# Replacements in an antibody Fv against an Actinomycetes monooxygenase

The target was a monooxygenase from Actinomycetes: MNAAESVGPVLHATPFARKVIAAIQDENEQVTVQDEGAYIRVLSPRICRLSRVGLEAATGVNVRFPGELEVVMSSFTGAMRLTEDDAIWQLAEDPW

The starting Fv, numbered sequentially along each chain, was: VH: QITLKESGPTLVKPTQTLTLTCTFSGFSSSSRRIAASWIRQPPGKALEWLASITWEDDKYYNPSLKSRLTVTKDTSKNQVVLTMTNMDPVDTATYYCARKLGNLLDYWGQGTLVTVSS VL: DIQMTQSPSSLSTSVGDRVTITCRASQDLERRLAWYQQKPGKAPKLLIYDAKVLQSGVASRFSGSGSGTDFTFTISSLQPEDVATYFCQQGYDDLLTFGQGTKLEIK

Predicted starting complex, target first:
């Protein structure tokens, strides 16, 4: 995978972050997960999508989105857009 | 695209136990994450939720029917199974399984009519 | 448990008319309310979730509004293919509850 063309969040290694990763793996193809100890880097080619509904499927409970995501996300690769229903990371030069 | 199909008997006698199987297909090759709900609908009447099983195997039951219901899943077979004991003619209904995405039901099977009579 | 009351129970109107269906919950759902369409002889189909968000592939004439305990489903201009029964469903807790349904017919 070409890391220069991959995007996604960097998460603190918590149980909730693992649910975030599971939801991202469900909603995207070819996701790479790099465990760096205290942090986990999640990479998807060109675009990474996470929906609140998908995250709630993984957690089994309602989630305060995007606030609970923001608590565990230390950084990210690419350009990020957050709404109350979706988080999207994409290549900075790609149109929204 | 994910599809669901209900299978099991279409005729059951009073007092017997009903077992229905919901089979998921059309997954992307890497995902075997299954969560489902069972819903029934008597002819011409409203939808009634019966049971749910989550991706992490938590189970929820309609409180008025809880003593009669068991839901389980076999992820290796892509199946969710509902068991309902002590069937009665009032339980005659179309039984649906639906994919549970959080507390939404975004994909439904075609349903199977189960008739309870002597 | 959370009770859902829909009104009206049935409705007969003309192609092109605006249709409004309401759903009332016995407690505050915030925005955790979904709408389903069930055409005759078919399984239900998810149309709207979180009170107002259209599911992918759903026609823009369908809309939802409300929060808390009072919710409204609207068809802006009724089409012949919209003949169906419509159900609301709460997703606030894990014990799902449906409204009784609204049967929509064309005169």
């Amino acid at each position: 995978m070409n890391a220069a063309e991959s995007v996604g969040p960097v998460l603190h290694a918590t149980p909730f972050a693992r649910k975030v990763i599971a939801a991202i793996q469900d909603e995207n193809e070819q996701v790479t997960v790099q465990d760096e100890g205290a942090y986990i880097r999640v990479l998807s080619p060109r675009i990474c999508r996470l929906s609140r509904v998908g995250l709630e499927a993984a957690t089994g409970v309602n989630v305060r989105f995007p606030g609970e995501l923001e608590v565990v996300m230390s950084s990210f690769t690419g350009a990020m857009r957050l709404t109350e229903d979706d988080a999207i990371w994409q290549l900075a030069e790609d149109p929204w | 695209q994910i599809t669901l199909k209900e299978s099991g008997p279409t005729l059951v006698k009073p007092t017997q136990t009903l077992t229905l199987t919901c089979t998921f297909s059309g997954f992307s090759s890497s995902s075997r994450r299954i969560a489902a709900s069972w819903i029934r609908q008597p002819p011409g009447k409203a939808l009634e939720w019966l049971a749910s099983i989550t991706w992490e195997d938590d189970k929820y039951y309609n409180p008025s029917l809880k003593s009669r219901l068991t839901v389980t899943k076999d992820t290796s077979k892509n199946q969710v199974v509902l068991t309902m004991t002590n069937m009665d003619p009032v339980d005659t209904a179309t039984y649906y399984c639906a994919r549970k995405l959080g507390n939404l039901l975004d994909y439904w099977g075609q349903g199977t009519l189960v008739t309870v009579s002597s | 448990d959370i009770q859902m009351t829909q009104s009206p129970s049935s409705l007969s109107t003309s192609v092109g008319d605006r249709v409004t269906i309401t759903c009332r919950a016995s407690q505050d759902l915030e925005r955790r309310l979904a709408w389903y369409q069930q055409k005759p002889g078919k399984a239900p189909k998810l149309l709207i979730y979180d009170a107002k968000v259209l599911q992918s592939g759903v026609a823009s004439r369908f809309s939802g509004s409300g929060s808390g305990t009072d919710f409204t489903f609207t068809i802006s201009s009724l089409q012949p293919e919209d003949v169906a029964t419509y159900f609301c469903q709460q997703g606030y807790d894990d014990l799902l509850t449906f409204g009784q349904g609204t049967k929509l017919e064309i005169k």

Nothing here was measured; every structure and outcome is a computed prediction.

## Heavy-chain Leu101Asp + light-chain Arg32Tyr

What heavy-chain Leu101Asp + light-chain Arg32Tyr did to predicted binding was weaken it. The leucine had rested against target Val53 and Ala57, while the arginine had made a salt bridge with target Glu56 and a hydrogen bond to Asn62. The candidate could not be placed reliably, so either putting a charge on a nonpolar patch or removing the bridge may have hurt.

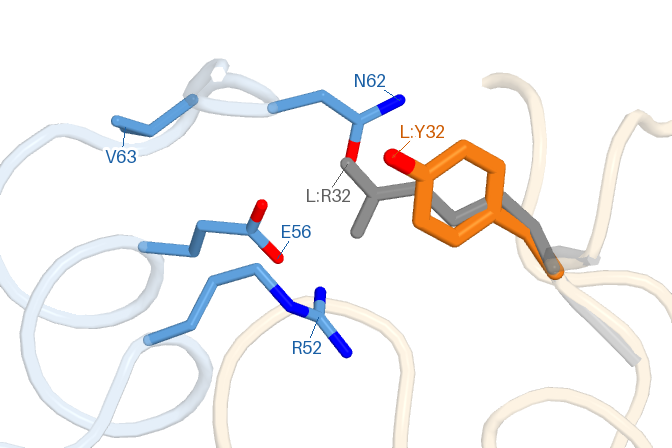
Light-chain Arg32Tyr is overlaid on the earlier pose, with the old side chain gray, the new one orange, and target Arg52, Glu56 and Asn62 blue. Dashes in these pictures mark polar contacts in a single prediction; only those that persist from model to model count as bonds in the text.

## Heavy-chain Glu56Tyr

The effect of heavy-chain Glu56Tyr on predicted binding was about neutral. The glutamate had only grazed target Lys19 and Ala58. Tyrosine settled against Lys19 and Thr59, but heavy-chain Trp55 lost contact with target Ala57 and Ala58, perhaps cancelling the gain. The starting design stayed.

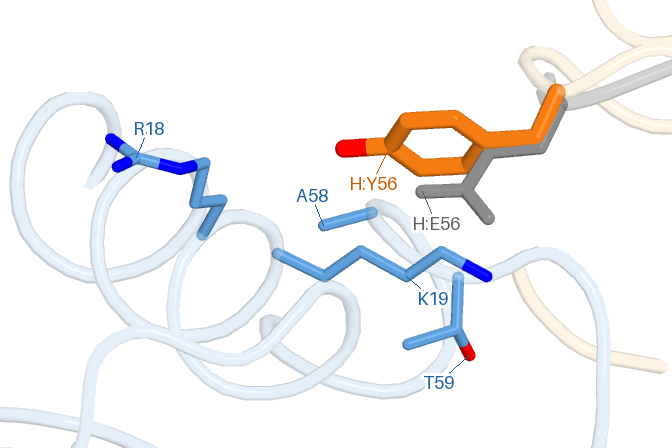
Heavy-chain Glu56Tyr is shown in the new pose near target Lys19, Ala58 and Thr59.

## Heavy-chain Leu101Ile

With heavy-chain Leu101Ile, the modelled association seemed to improve. Isoleucine kept the contact with target Ala57 but not Val53, and neighbouring heavy-chain Gly102 gained a backbone-to-backbone hydrogen bond with target Glu56. Isoleucine branches closer to the backbone, which may have helped position the loop. This became the best design so far.

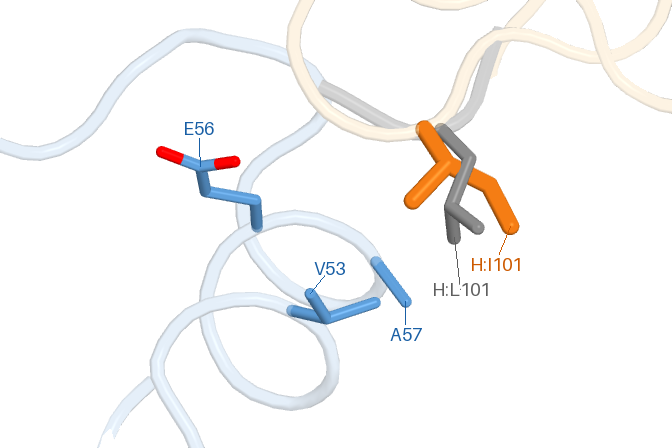
Heavy-chain Leu101Ile is shown in the new pose beside target Val53, Glu56 and Ala57.

## Heavy-chain Ala35Pro + light-chain Val53Thr

Heavy-chain Ala35Pro + light-chain Val53Thr greatly strengthened predicted binding. Proline lay against target Gly60, where alanine had made no lasting contact. Heavy-chain Trp55 gained contact with target Ala22 and a backbone hydrogen bond with Thr59, although heavy-chain Arg33 lost its bridge to target Asp26. Light-chain position 53 had no steady contact before or after, making proline the likelier contributor, but neither replacement was tested alone. Both were carried forward.

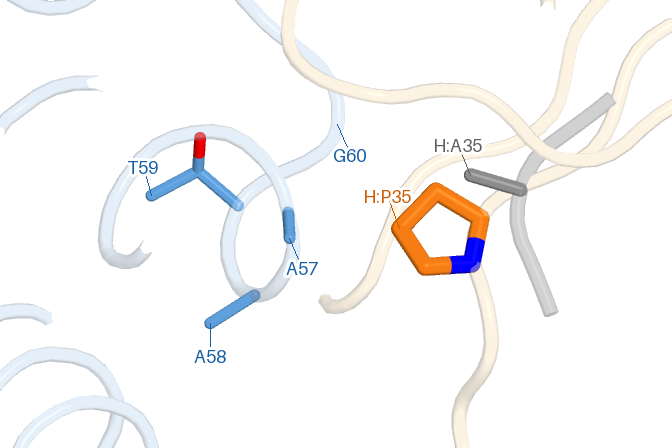
Heavy-chain Ala35Pro is shown with target Ala57 through Gly60.

## Light-chain Asp50Gly

The predicted effect of light-chain Asp50Gly on binding was strongly negative. Aspartate had formed a salt bridge with target Arg52, which glycine cannot do. No dependable pose emerged, but the missing charge pair was a plausible cause.

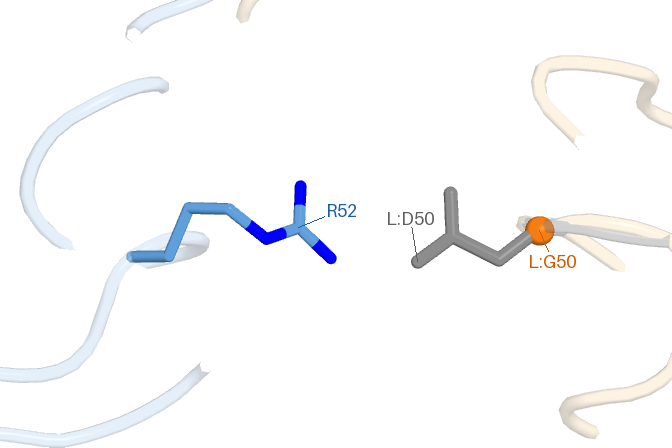
Light-chain Asp50Gly is overlaid on the earlier pose beside target Arg52.

## Heavy-chain Ser30His + Gly102Leu

With heavy-chain Ser30His + Gly102Leu, the computed association seemed to deteriorate sharply. Serine had merely brushed target Asp26, whereas glycine had bonded to the backbone of target Glu56. Such a close approach may leave no room for leucine, though the pose was uncertain and the replacements came together.

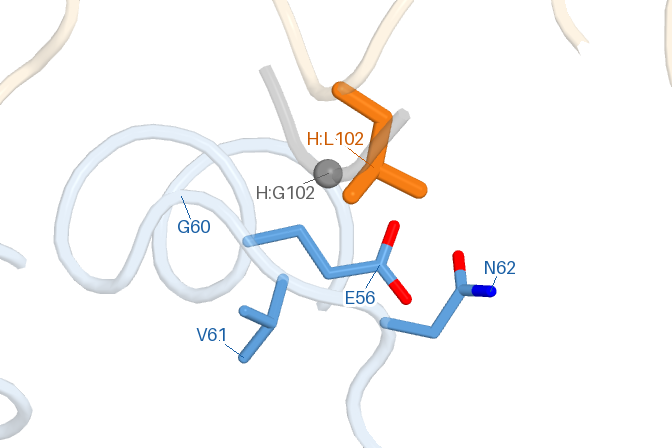
Heavy-chain Gly102Leu is shown with target Glu56, Gly60, Val61 and Asn62.

## Heavy-chain Gly102Met

What heavy-chain Gly102Met did to expected binding was weaken it severely. Here the loss of glycine was isolated, and it was enough to leave the complex without a convincing pose. Even flexible methionine was not tolerated, suggesting that the bond to target Glu56 depended on glycine's small size or unusual backbone freedom.

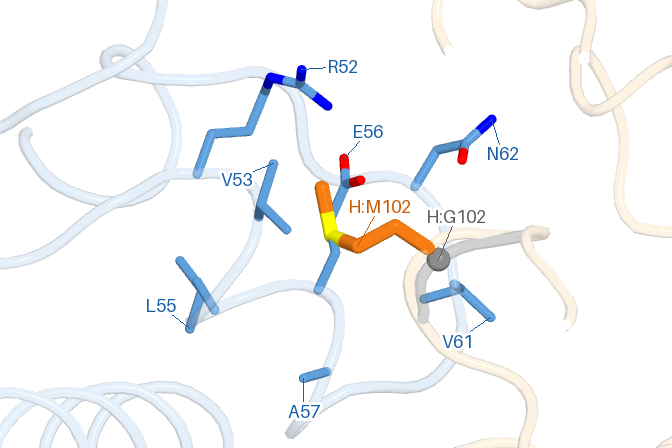
Heavy-chain Gly102Met is overlaid on the earlier pose near target Glu56, Val61 and Asn62.

## Heavy-chain Ser31Ile + Ile101Leu

The effect of heavy-chain Ser31Ile + Ile101Leu on modelled binding was roughly neutral. The new Ile31 scarcely reached target Asp26, and Leu101 covered target Val53, Glu56 and Ala57 as isoleucine had. Elsewhere, a salt bridge to target Asp26 returned while one to Lys19 disappeared, possibly an even trade. Neither replacement was kept.

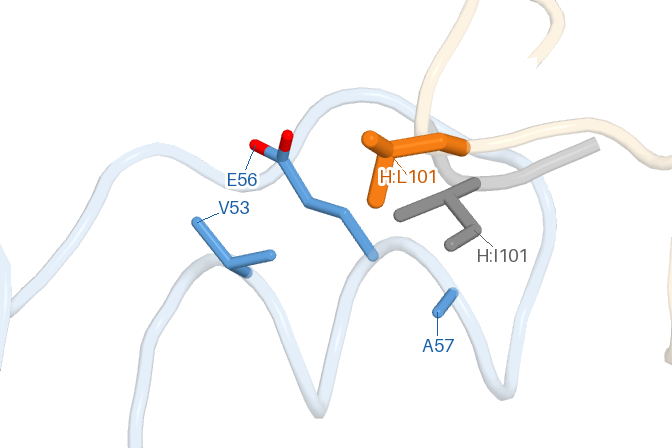
Heavy-chain Ile101Leu is shown against target Val53, Glu56 and Ala57.

## Heavy-chain Glu56Asp + light-chain Gly91Ser

With heavy-chain Glu56Asp + light-chain Gly91Ser, the predicted association seemed to improve. The shorter aspartate kept the salt bridge to target Lys19 without lying against it, and serine preserved glycine's backbone hydrogen bond to target Asn62. Heavy-chain Thr54 gained contact with target Val61, while light-chain Arg32 lost its hydrogen bond to target Asn62. These shifts did not clearly explain the gain. Both replacements entered the best design so far.

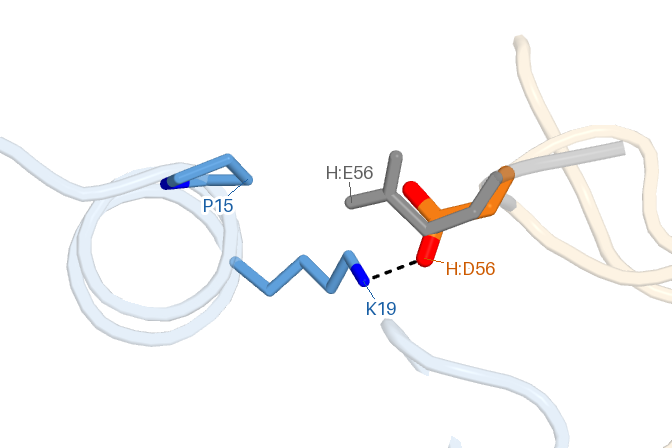
Heavy-chain Glu56Asp is shown with target Pro15 and Lys19.

## Light-chain Asp50Asn

Light-chain Asp50Asn weakened predicted binding greatly. Asparagine is about the size of aspartate but uncharged, and the bridge to target Arg52 dwindled to a glancing contact. Light-chain Arg31 also lost its bridge to target Asp85. Together with the glycine result, this suggested that the position needed its negative charge.

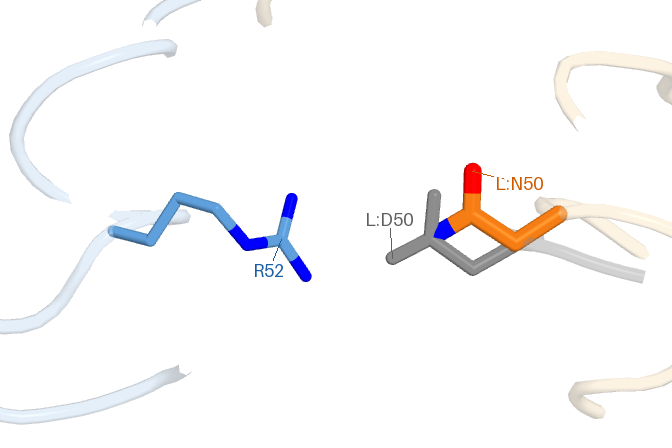
Light-chain Asp50Asn is shown beside target Arg52.

## Heavy-chain Ser30Lys + Gly102Leu

The computed effect of heavy-chain Ser30Lys + Gly102Leu on binding was strongly negative. Serine had only skimmed target Ala22, Gln25 and Asp26, while glycine had held the backbone bond to target Glu56. No reliable pose resulted, as with Gly102Met, though lysine's share remained unknown.

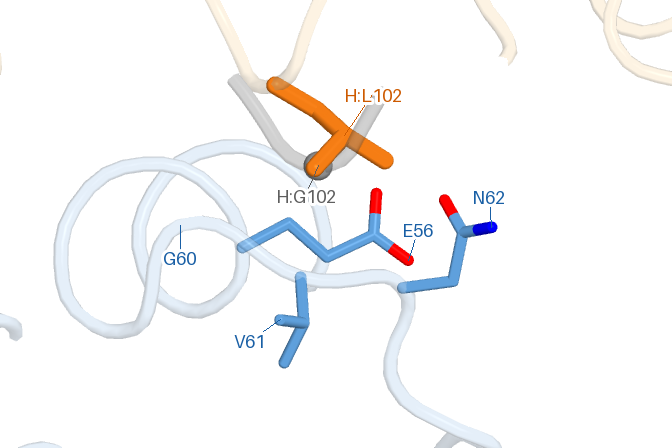
Heavy-chain Gly102Leu appears among target Glu56, Gly60, Val61 and Asn62.

## Heavy-chain Ile101Tyr + light-chain Arg32Asn

With heavy-chain Ile101Tyr + light-chain Arg32Asn, the modelled association seemed to deteriorate badly. Tyrosine may have been too bulky for isoleucine's place on the target helix at Val53 and Ala57, and asparagine could not reproduce arginine's salt bridge to target Glu56. Without a trustworthy pose, both explanations stayed tentative.

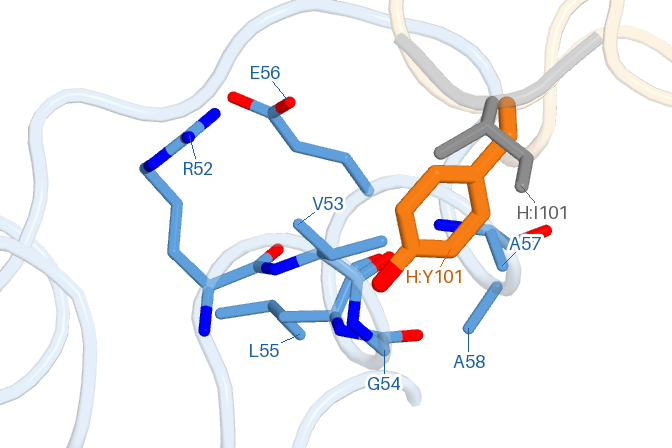
Heavy-chain Ile101Tyr is overlaid on the earlier pose along target Arg52 through Ala58.

## Heavy-chain Gly102Leu + light-chain Arg31Gln

What heavy-chain Gly102Leu + light-chain Arg31Gln did to predicted binding was weaken it greatly. The candidate gave up both the glycine next to target Glu56 and an arginine bridging target Glu84 and Asp85, and its placement was uncertain. Since losing glycine might have sufficed, this revealed little about the arginine.

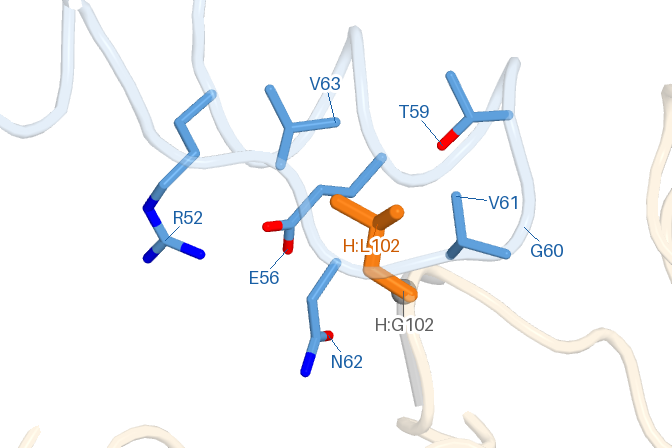
Heavy-chain Gly102Leu is overlaid on the earlier pose near target Glu56, Gly60 and Asn62.

## Heavy-chain Pro35Gly + Ile101Leu

The effect of heavy-chain Pro35Gly + Ile101Leu on expected binding was strongly negative. Glycine lost proline's contact with target Gly60, and leucine kept target Val53 and Ala57 but not Glu56. Heavy-chain Thr54 and Trp55 also lost packing. Leucine had been tolerated in an earlier pairing, so removing the rigid proline ring was probably the larger problem.

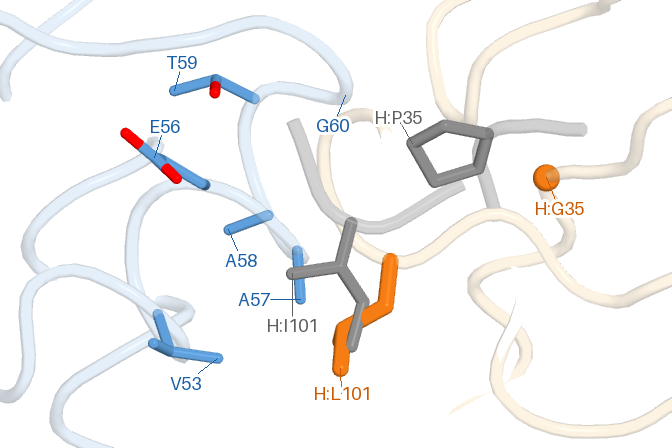
Heavy-chain Pro35Gly + Ile101Leu is shown with target Val53, Glu56, Ala57 and Gly60.

## Light-chain Arg31Leu + Tyr49Thr

With light-chain Arg31Leu + Tyr49Thr, the computed association seemed to deteriorate. Neither new residue made steady contact, so arginine's bridges to target Glu84 and Asp85 vanished along with the framework tyrosine's packing against target Val53. Removing a positive charge from beside target Arg52 apparently did not compensate.

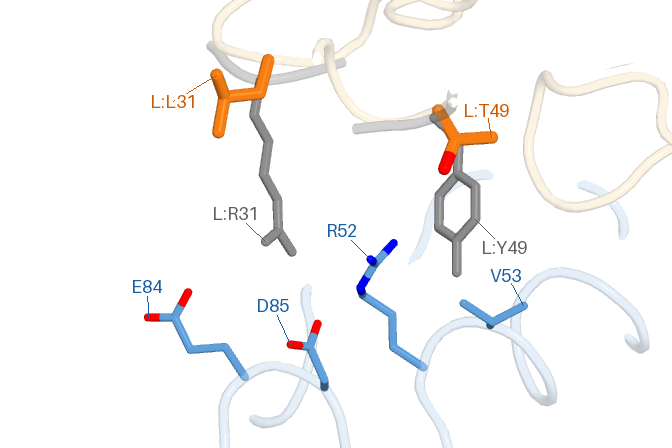
Light-chain Arg31Leu + Tyr49Thr is shown with target Arg52, Val53, Glu84 and Asp85.

## Heavy-chain Asp56Glu + Ile101Leu

Heavy-chain Asp56Glu + Ile101Leu weakened predicted binding. Glutamate still bridged target Lys19 and also lay against it, while leucine retained target Val53 and Ala57 but lost Glu56. These modest differences did not establish which reversion mattered, and neither was kept.

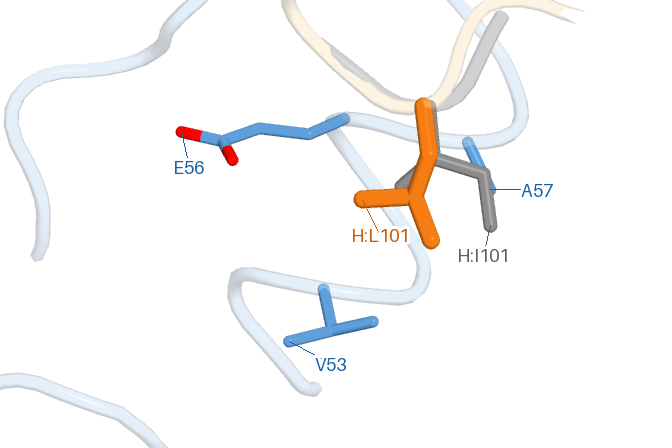
Heavy-chain Ile101Leu appears beside target Val53, Glu56 and Ala57.

## The final design and what the target favors

The best design overall carried heavy-chain Ala35Pro + Glu56Asp + Leu101Ile and light-chain Val53Thr + Gly91Ser. It had a confidently modelled interface and was predicted to bind far better than the start.

Its sequence was: VH: QITLKESGPTLVKPTQTLTLTCTFSGFSSSSRRIPASWIRQPPGKALEWLASITWDDDKYYNPSLKSRLTVTKDTSKNQVVLTMTNMDPVDTATYYCARKIGNLLDYWGQGTLVTVSS VL: DIQMTQSPSSLSTSVGDRVTITCRASQDLERRLAWYQQKPGKAPKLLIYDAKTLQSGVASRFSGSGSGTDFTFTISSLQPEDVATYFCQQSYDDLLTFGQGTKLEIK

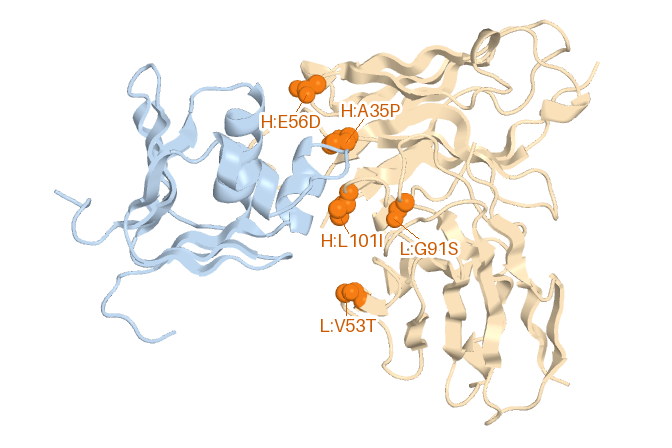
The final complex is shown with the target pale blue, the binder pale orange, and side chains that differ from the start as orange spheres.

On the heavy chain, the predictions favored a close fit to the target's Val53–Val61 stretch: aliphatic isoleucine at 101, glycine at 102 against the target backbone, and proline at 35 against target Gly60. Heavy-chain Trp55 supplied aromatic packing, and the acidic residue at 56 paired with target Lys19.

On the light chain, they favored complementary charges, most clearly Asp50 opposite target Arg52. Arg31 faced target Glu84 and Asp85, Arg32 faced target Glu56, and Tyr49 covered target Val53, although these three were changed only in pairs of replacements. The backbone at light-chain 91 and 92 held target Asn62.

The predictions argued against adding bulk at heavy-chain 102 or removing the charge at light-chain 50. Less directly, they disfavored a charged or aromatic residue at heavy-chain 101, glycine at heavy-chain 35, and the loss of either light-chain arginine.